# Mutating a minibinder against a bacterial PIN domain

The target is a bacterial PIN domain-containing protein.

Target sequence: MRYLLDTHAILWWRQDDPRLPHRIDALLQSTENEILFSQVSLWEIAIKRSLGKLKLEGSLEEFVDGLRNEQGFVMLPLDVSHFTRLETLPYHHGDPFDRLLIAQAMEIGAIAVTDDAAWKKYRVKTRW

Starting binder: MEENFSPEQAERLREVTPQLMELLGISAPTMEKFAGDLEVASDGDPDEALEMMETLVKIQRSQ

Nothing here was measured: every structure and every outcome is a computed prediction.

## Around the target's Trp43 and Phe83

The first mutant changed binder leucine 24 to isoleucine, glutamate 48 to arginine and leucine 56 to phenylalanine. Leu24 had touched target Leu78, Val80 and Phe83, Glu48 grazed target Leu51, and Leu56 lay against target Trp43. Predicted binding was far weaker than for the starting design, our reference. No reliable pose emerged, and no single mutation could be blamed.

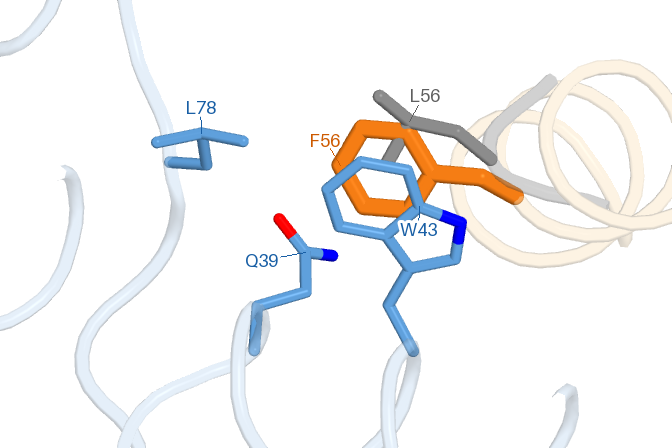
Leucine 56 to phenylalanine, overlaid on the reference pose near Gln39, Trp43 and Leu78, with the old side chain gray, the new one orange and target residues blue. Each close-up shows one of several predicted models, with close polar atoms joined by dashes; some don't hold up in repeat predictions, and the text doesn't count them.

Next, phenylalanine 34 in helix 2, which nestled among target Trp43, Phe83 and Leu100, became leucine. This was predicted to reduce affinity. Leucine reached only Phe83, and binder Met52 lost its packing with target Trp43 and Phe97. The smaller side chain probably could not span the site.

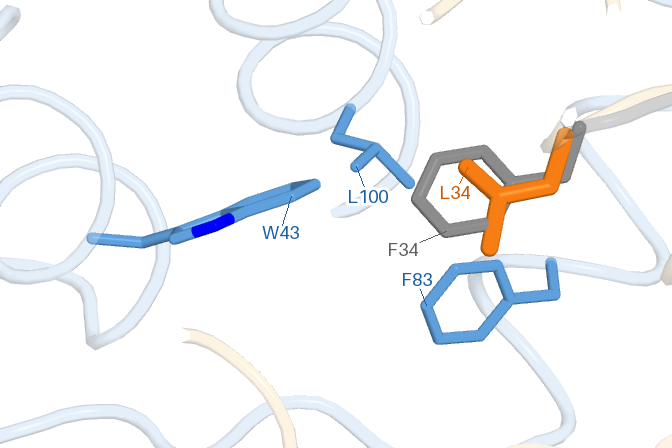
Phenylalanine 34 to leucine, with target Trp43, Phe83 and Leu100.

Isoleucine 59, resting on target Trp43 from helix 3, was changed to phenylalanine. The model expected diminished binding. The ring added contacts with target Gln39, Leu42 and Leu60, but binder Gln60 lost its hydrogen bond to Gln39. Perhaps the rigid ring displaced its neighbor.

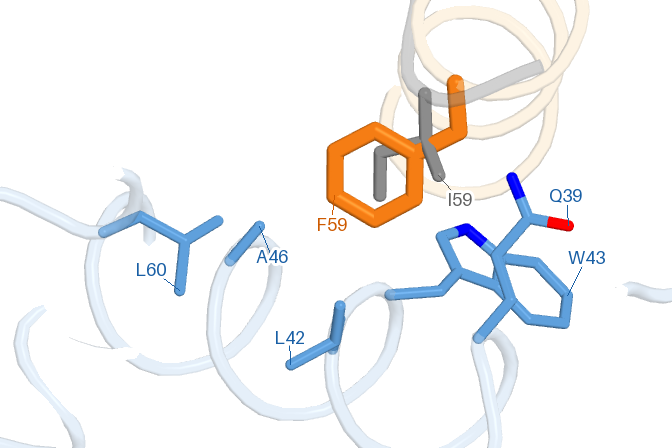
Isoleucine 59 to phenylalanine, with target Gln39, Leu42, Trp43, Ala46 and Leu60.

## Polar edges and the hydrophobic center

Glutamate 51 to lysine came with glutamine 60 to glycine. The original residues had hydrogen-bonded to target Ser50 and Gln39, respectively. Together the mutations greatly weakened the modelled association, leaving no dependable pose. Lost hydrogen bonds or glycine's tendency to loosen helices could have been responsible.

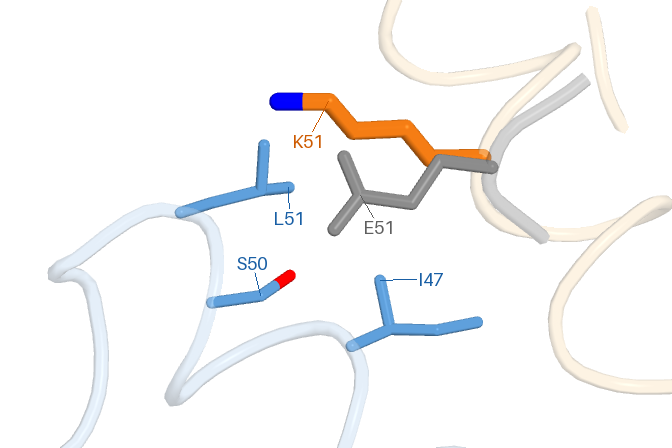
Glutamate 51 to lysine, with target Ile47, Ser50 and Leu51.

Threonine 30, hydrogen-bonded to target Glu87, became asparagine, while phenylalanine 34, between target Trp43 and Phe83, again became leucine. This mutant showed sharply reduced predicted binding and could not be placed with confidence. Leu34 alone had cost less, suggesting that Asn30, a poorer helix former, added damage.

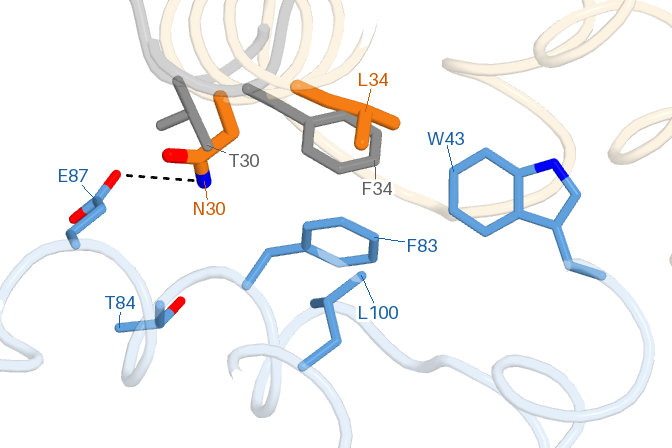
Threonine 30 to asparagine and phenylalanine 34 to leucine, with target Trp43, Phe83, Thr84, Glu87 and Leu100.

Another mutant combined alanine 41 to valine, leucine 56 to phenylalanine and glutamine 60 to tyrosine, at positions touching target Pro96, Trp43 and Gln39, respectively. Predicted affinity fell steeply, and the pose became uncertain. Two new rings may have crowded helix 3, though neither was tested alone.

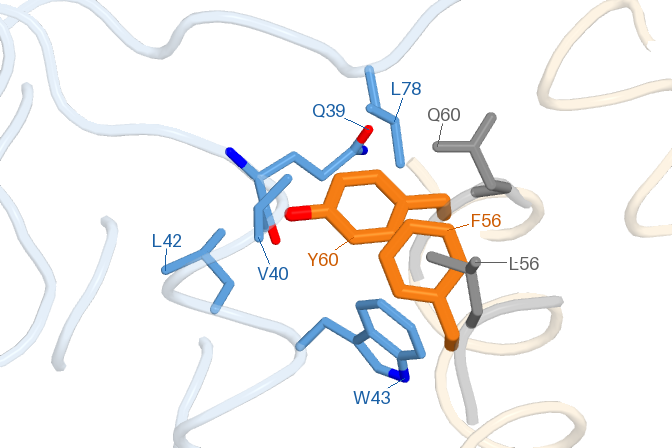
Leucine 56 to phenylalanine and glutamine 60 to tyrosine, overlaid on the reference pose near target Gln39, Val40, Leu42, Trp43 and Leu78.

Isoleucine 59, on target Trp43, was then changed to aspartate. The model expected much poorer binding and found no convincing pose. A charge against that hydrophobic ring would probably shed water with nothing to compensate.

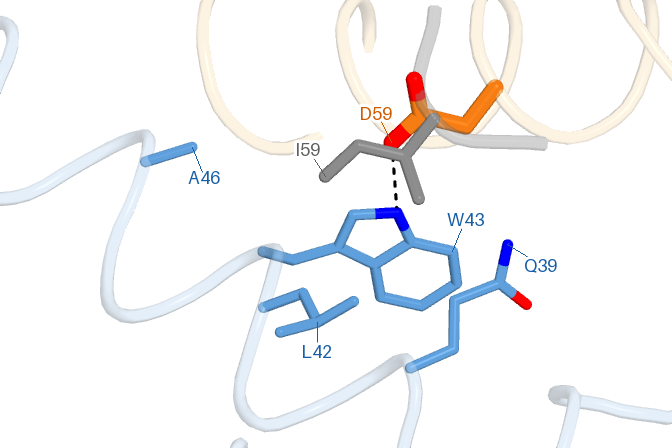
Isoleucine 59 to aspartate, with target Gln39, Leu42, Trp43 and Ala46.

Leucine 24 to glutamine was paired with phenylalanine 34 to methionine, both at positions contacting target Phe83. The computed association weakened greatly, with no trustworthy pose. Trading a greasy side chain for a polar one, and a ring for a flexible chain, plausibly eroded that patch.

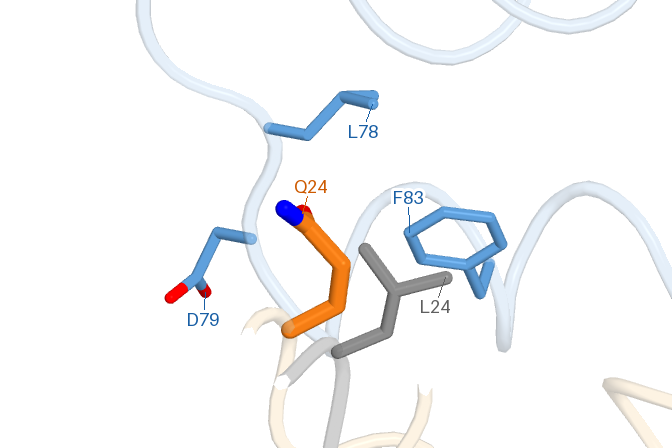
Leucine 24 to glutamine, with target Leu78, Asp79 and Phe83.

## Beside the target's Ser50

Glutamate 51, the binder's hydrogen-bond partner for target Ser50, became leucine. This mutant showed improved predicted binding and became the reference. The hydrogen bond disappeared, and the new side chain packed against the target's own Leu51. Covering that hydrophobic residue was apparently worth more than the polar contact.

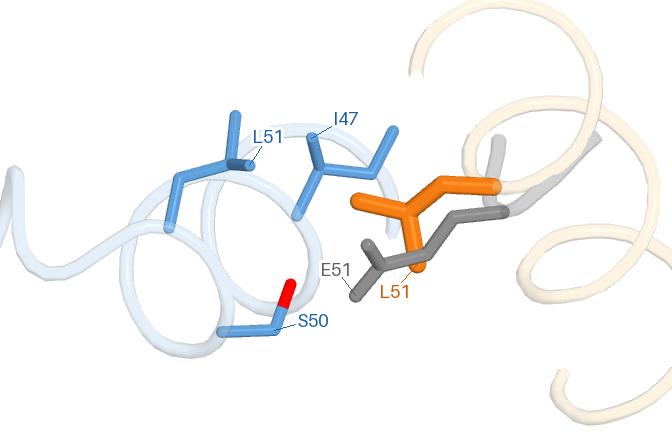
Binder glutamate 51 to leucine, with target Ile47, Ser50 and Leu51.

## From the target's Phe83 to Tyr91

The next mutant carried leucine 24 to valine, phenylalanine 34 to isoleucine and isoleucine 59 to valine. In the new reference, Leu24 touched target Phe83, Ile59 touched Trp43, and Phe34 touched both, plus Leu86 and Leu100. The combination was predicted to reduce affinity severely, and gave no clear pose. Each replacement was smaller, so the interface was probably underfilled.

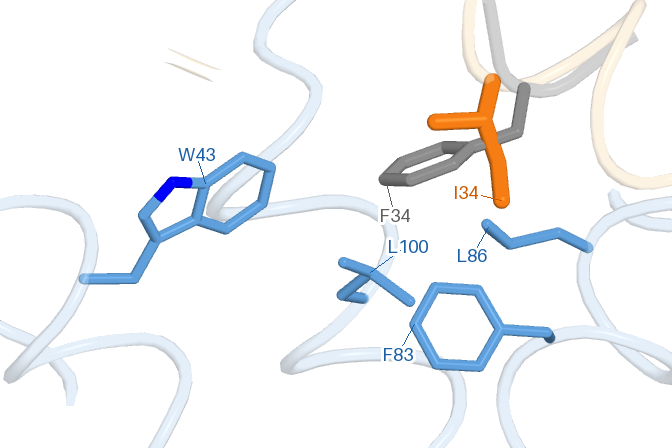
Phenylalanine 34 to isoleucine, with target Trp43, Phe83, Leu86 and Leu100.

Leucine 24 to isoleucine and phenylalanine 34 to lysine then altered the same two contacts with target Phe83. The model expected greatly diminished binding and could not settle on a pose. A charge in Phe34's hydrophobic site was the likelier culprit, although Ile24 was never tested alone.

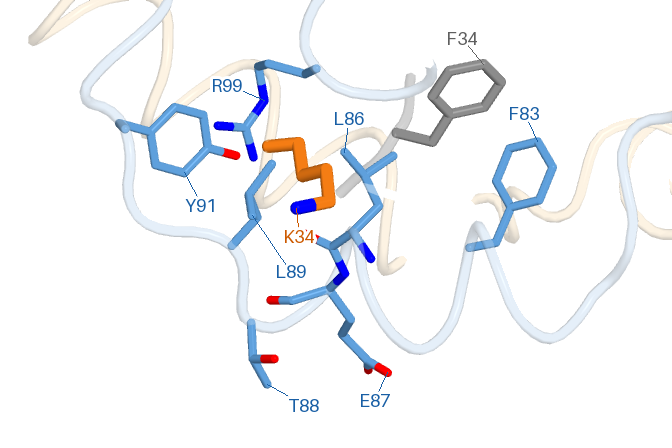
Phenylalanine 34 to lysine, overlaid on the reference pose near target Phe83, Leu86, Glu87, Tyr91 and Arg99.

Leucine 24 to arginine, aspartate 37 to glutamate and leucine 38 to serine came together. Leu24 had touched target Phe83, Asp37 had bonded to Tyr91 and Arg99, and Leu38 had lain against Trp43 and Pro96. The modelled association was far weaker. Arg24 left Phe83 for a salt bridge with target Asp79, Glu37 kept Tyr91 but lost Arg99, and Ser38 no longer reached Trp43. The new salt bridge apparently could not repay those losses.

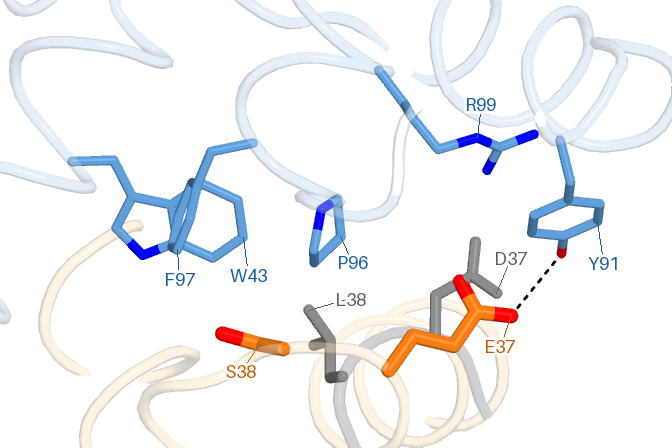
Aspartate 37 to glutamate and leucine 38 to serine, with target Trp43, Tyr91, Pro96, Phe97 and Arg99.

## Helix 3 along the target's Trp43

Threonine 55, against target Trp43 and Ile47, became isoleucine. The mutant showed essentially unchanged predicted binding and was not kept. Ile55 also reached target Ala46, but binder Met52 lost Phe97, so the changes may have cancelled.

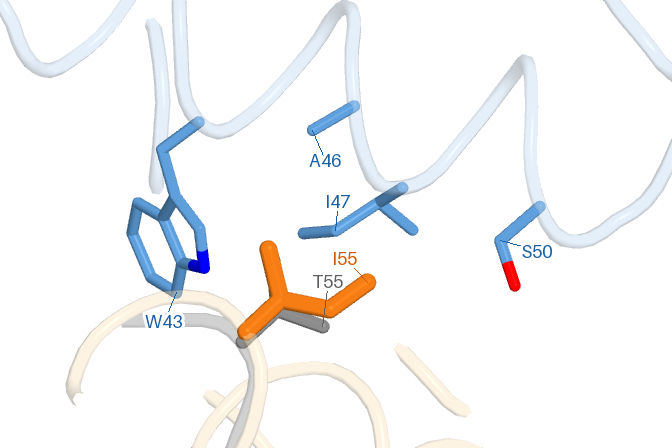
Threonine 55 to isoleucine, with target Trp43, Ala46, Ile47 and Ser50.

Threonine 55 to isoleucine returned alongside isoleucine 59 to methionine, both at positions on target Trp43. The pair was predicted to enhance affinity, and both were carried forward. Ile55 again added target Ala46, while Met59 reached Leu42 as well as Trp43. Since Ile55 alone had been neutral, Met59 made the difference, at least in its company. A flexible hydrophobic chain may fit where phenylalanine's rigid ring did not.

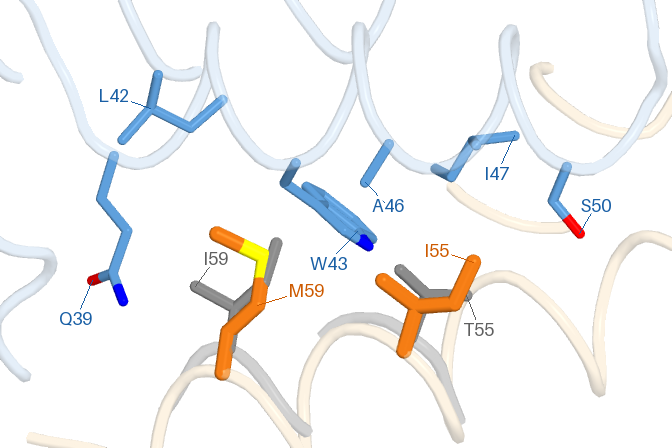
Threonine 55 to isoleucine and isoleucine 59 to methionine, with target Gln39, Leu42, Trp43, Ala46, Ile47 and Ser50.

## Helix 2 near the target's Pro96

Binder glutamate 39, which had no lasting target contact, became isoleucine. The model expected about the same binding, so the reference stayed. Ile39 made no steady contact either, which likely explained the indifference, although nearby contacts shuffled and binder Asp37 lost its salt bridge to target Arg99.

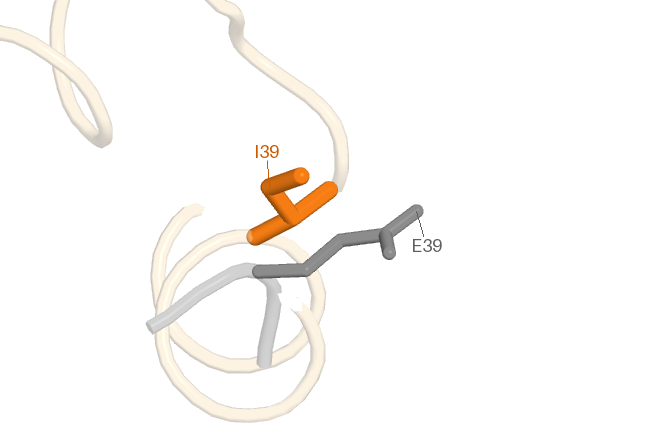
Binder glutamate 39 to isoleucine, with no target residue close enough to draw.

Proline 18 to arginine, alanine 41 to tyrosine and serine 42 to alanine came as a set. Only Ala41 had steadily touched the target, at Pro96. The set strengthened the predicted association, and all three were kept. Tyr41 covered target Pro96 and Phe97, while Arg18 and Ala42 remained out of contact. The ring may have added useful packing, and the other two may have steadied their helices, but their contributions were not separated.

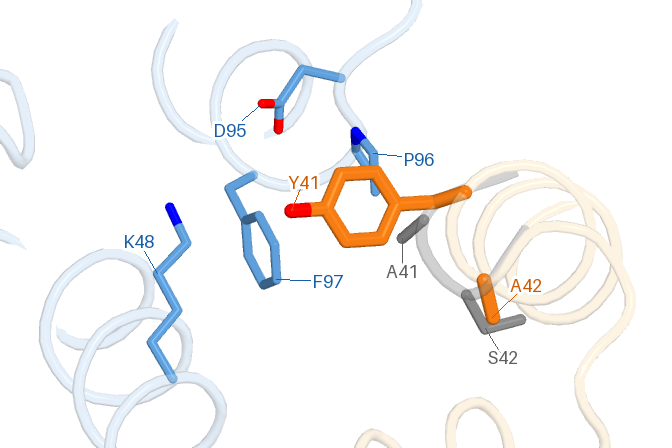
Alanine 41 to tyrosine and serine 42 to alanine, with target Lys48, Asp95, Pro96 and Phe97.

## What this target wants

That mutant was the best overall, with a confidently modelled interface and far better predicted binding than the start. It carried Arg18, Tyr41, Ala42, Leu51, Ile55 and Met59.

Final binder: MEENFSPEQAERLREVTRQLMELLGISAPTMEKFAGDLEVYADGDPDEALLMMEILVKMQRSQ

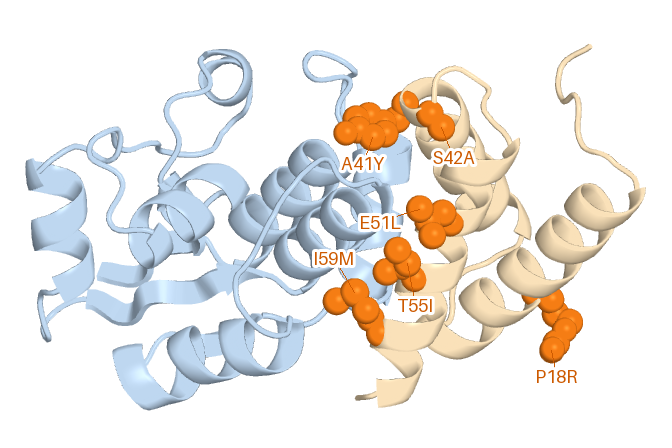
The final complex, with the target pale blue, the binder pale orange and the mutated side chains as orange spheres.

The predictions favor a hydrophobic face built around target Trp43 and Phe83. Binder Phe34 bridged the two, and every mutant replacing it fared worse. Leu24 and Ile26 covered Phe83, while Leu38, Ile55, Leu56 and Met59 surrounded Trp43, whose hydrogen bond with the backbone of binder Met52 also persisted.

Farther out, the predictions favor leucine at binder position 51, flexible methionine at 59 alongside Ile55 and, more tentatively, tyrosine at 41 over target Pro96 and Phe97. The preferred designs also kept a polar rim: binder Thr30 with target Glu87, Asp37 with Tyr91 and Arg99, and Gln60 with Gln39.

The predictions argue against shrinking position 34 and against aspartate or phenylalanine at 59. On the weaker evidence of combined mutations, they also discourage polar or charged side chains at 24, 34 and 38, and a ring at 56.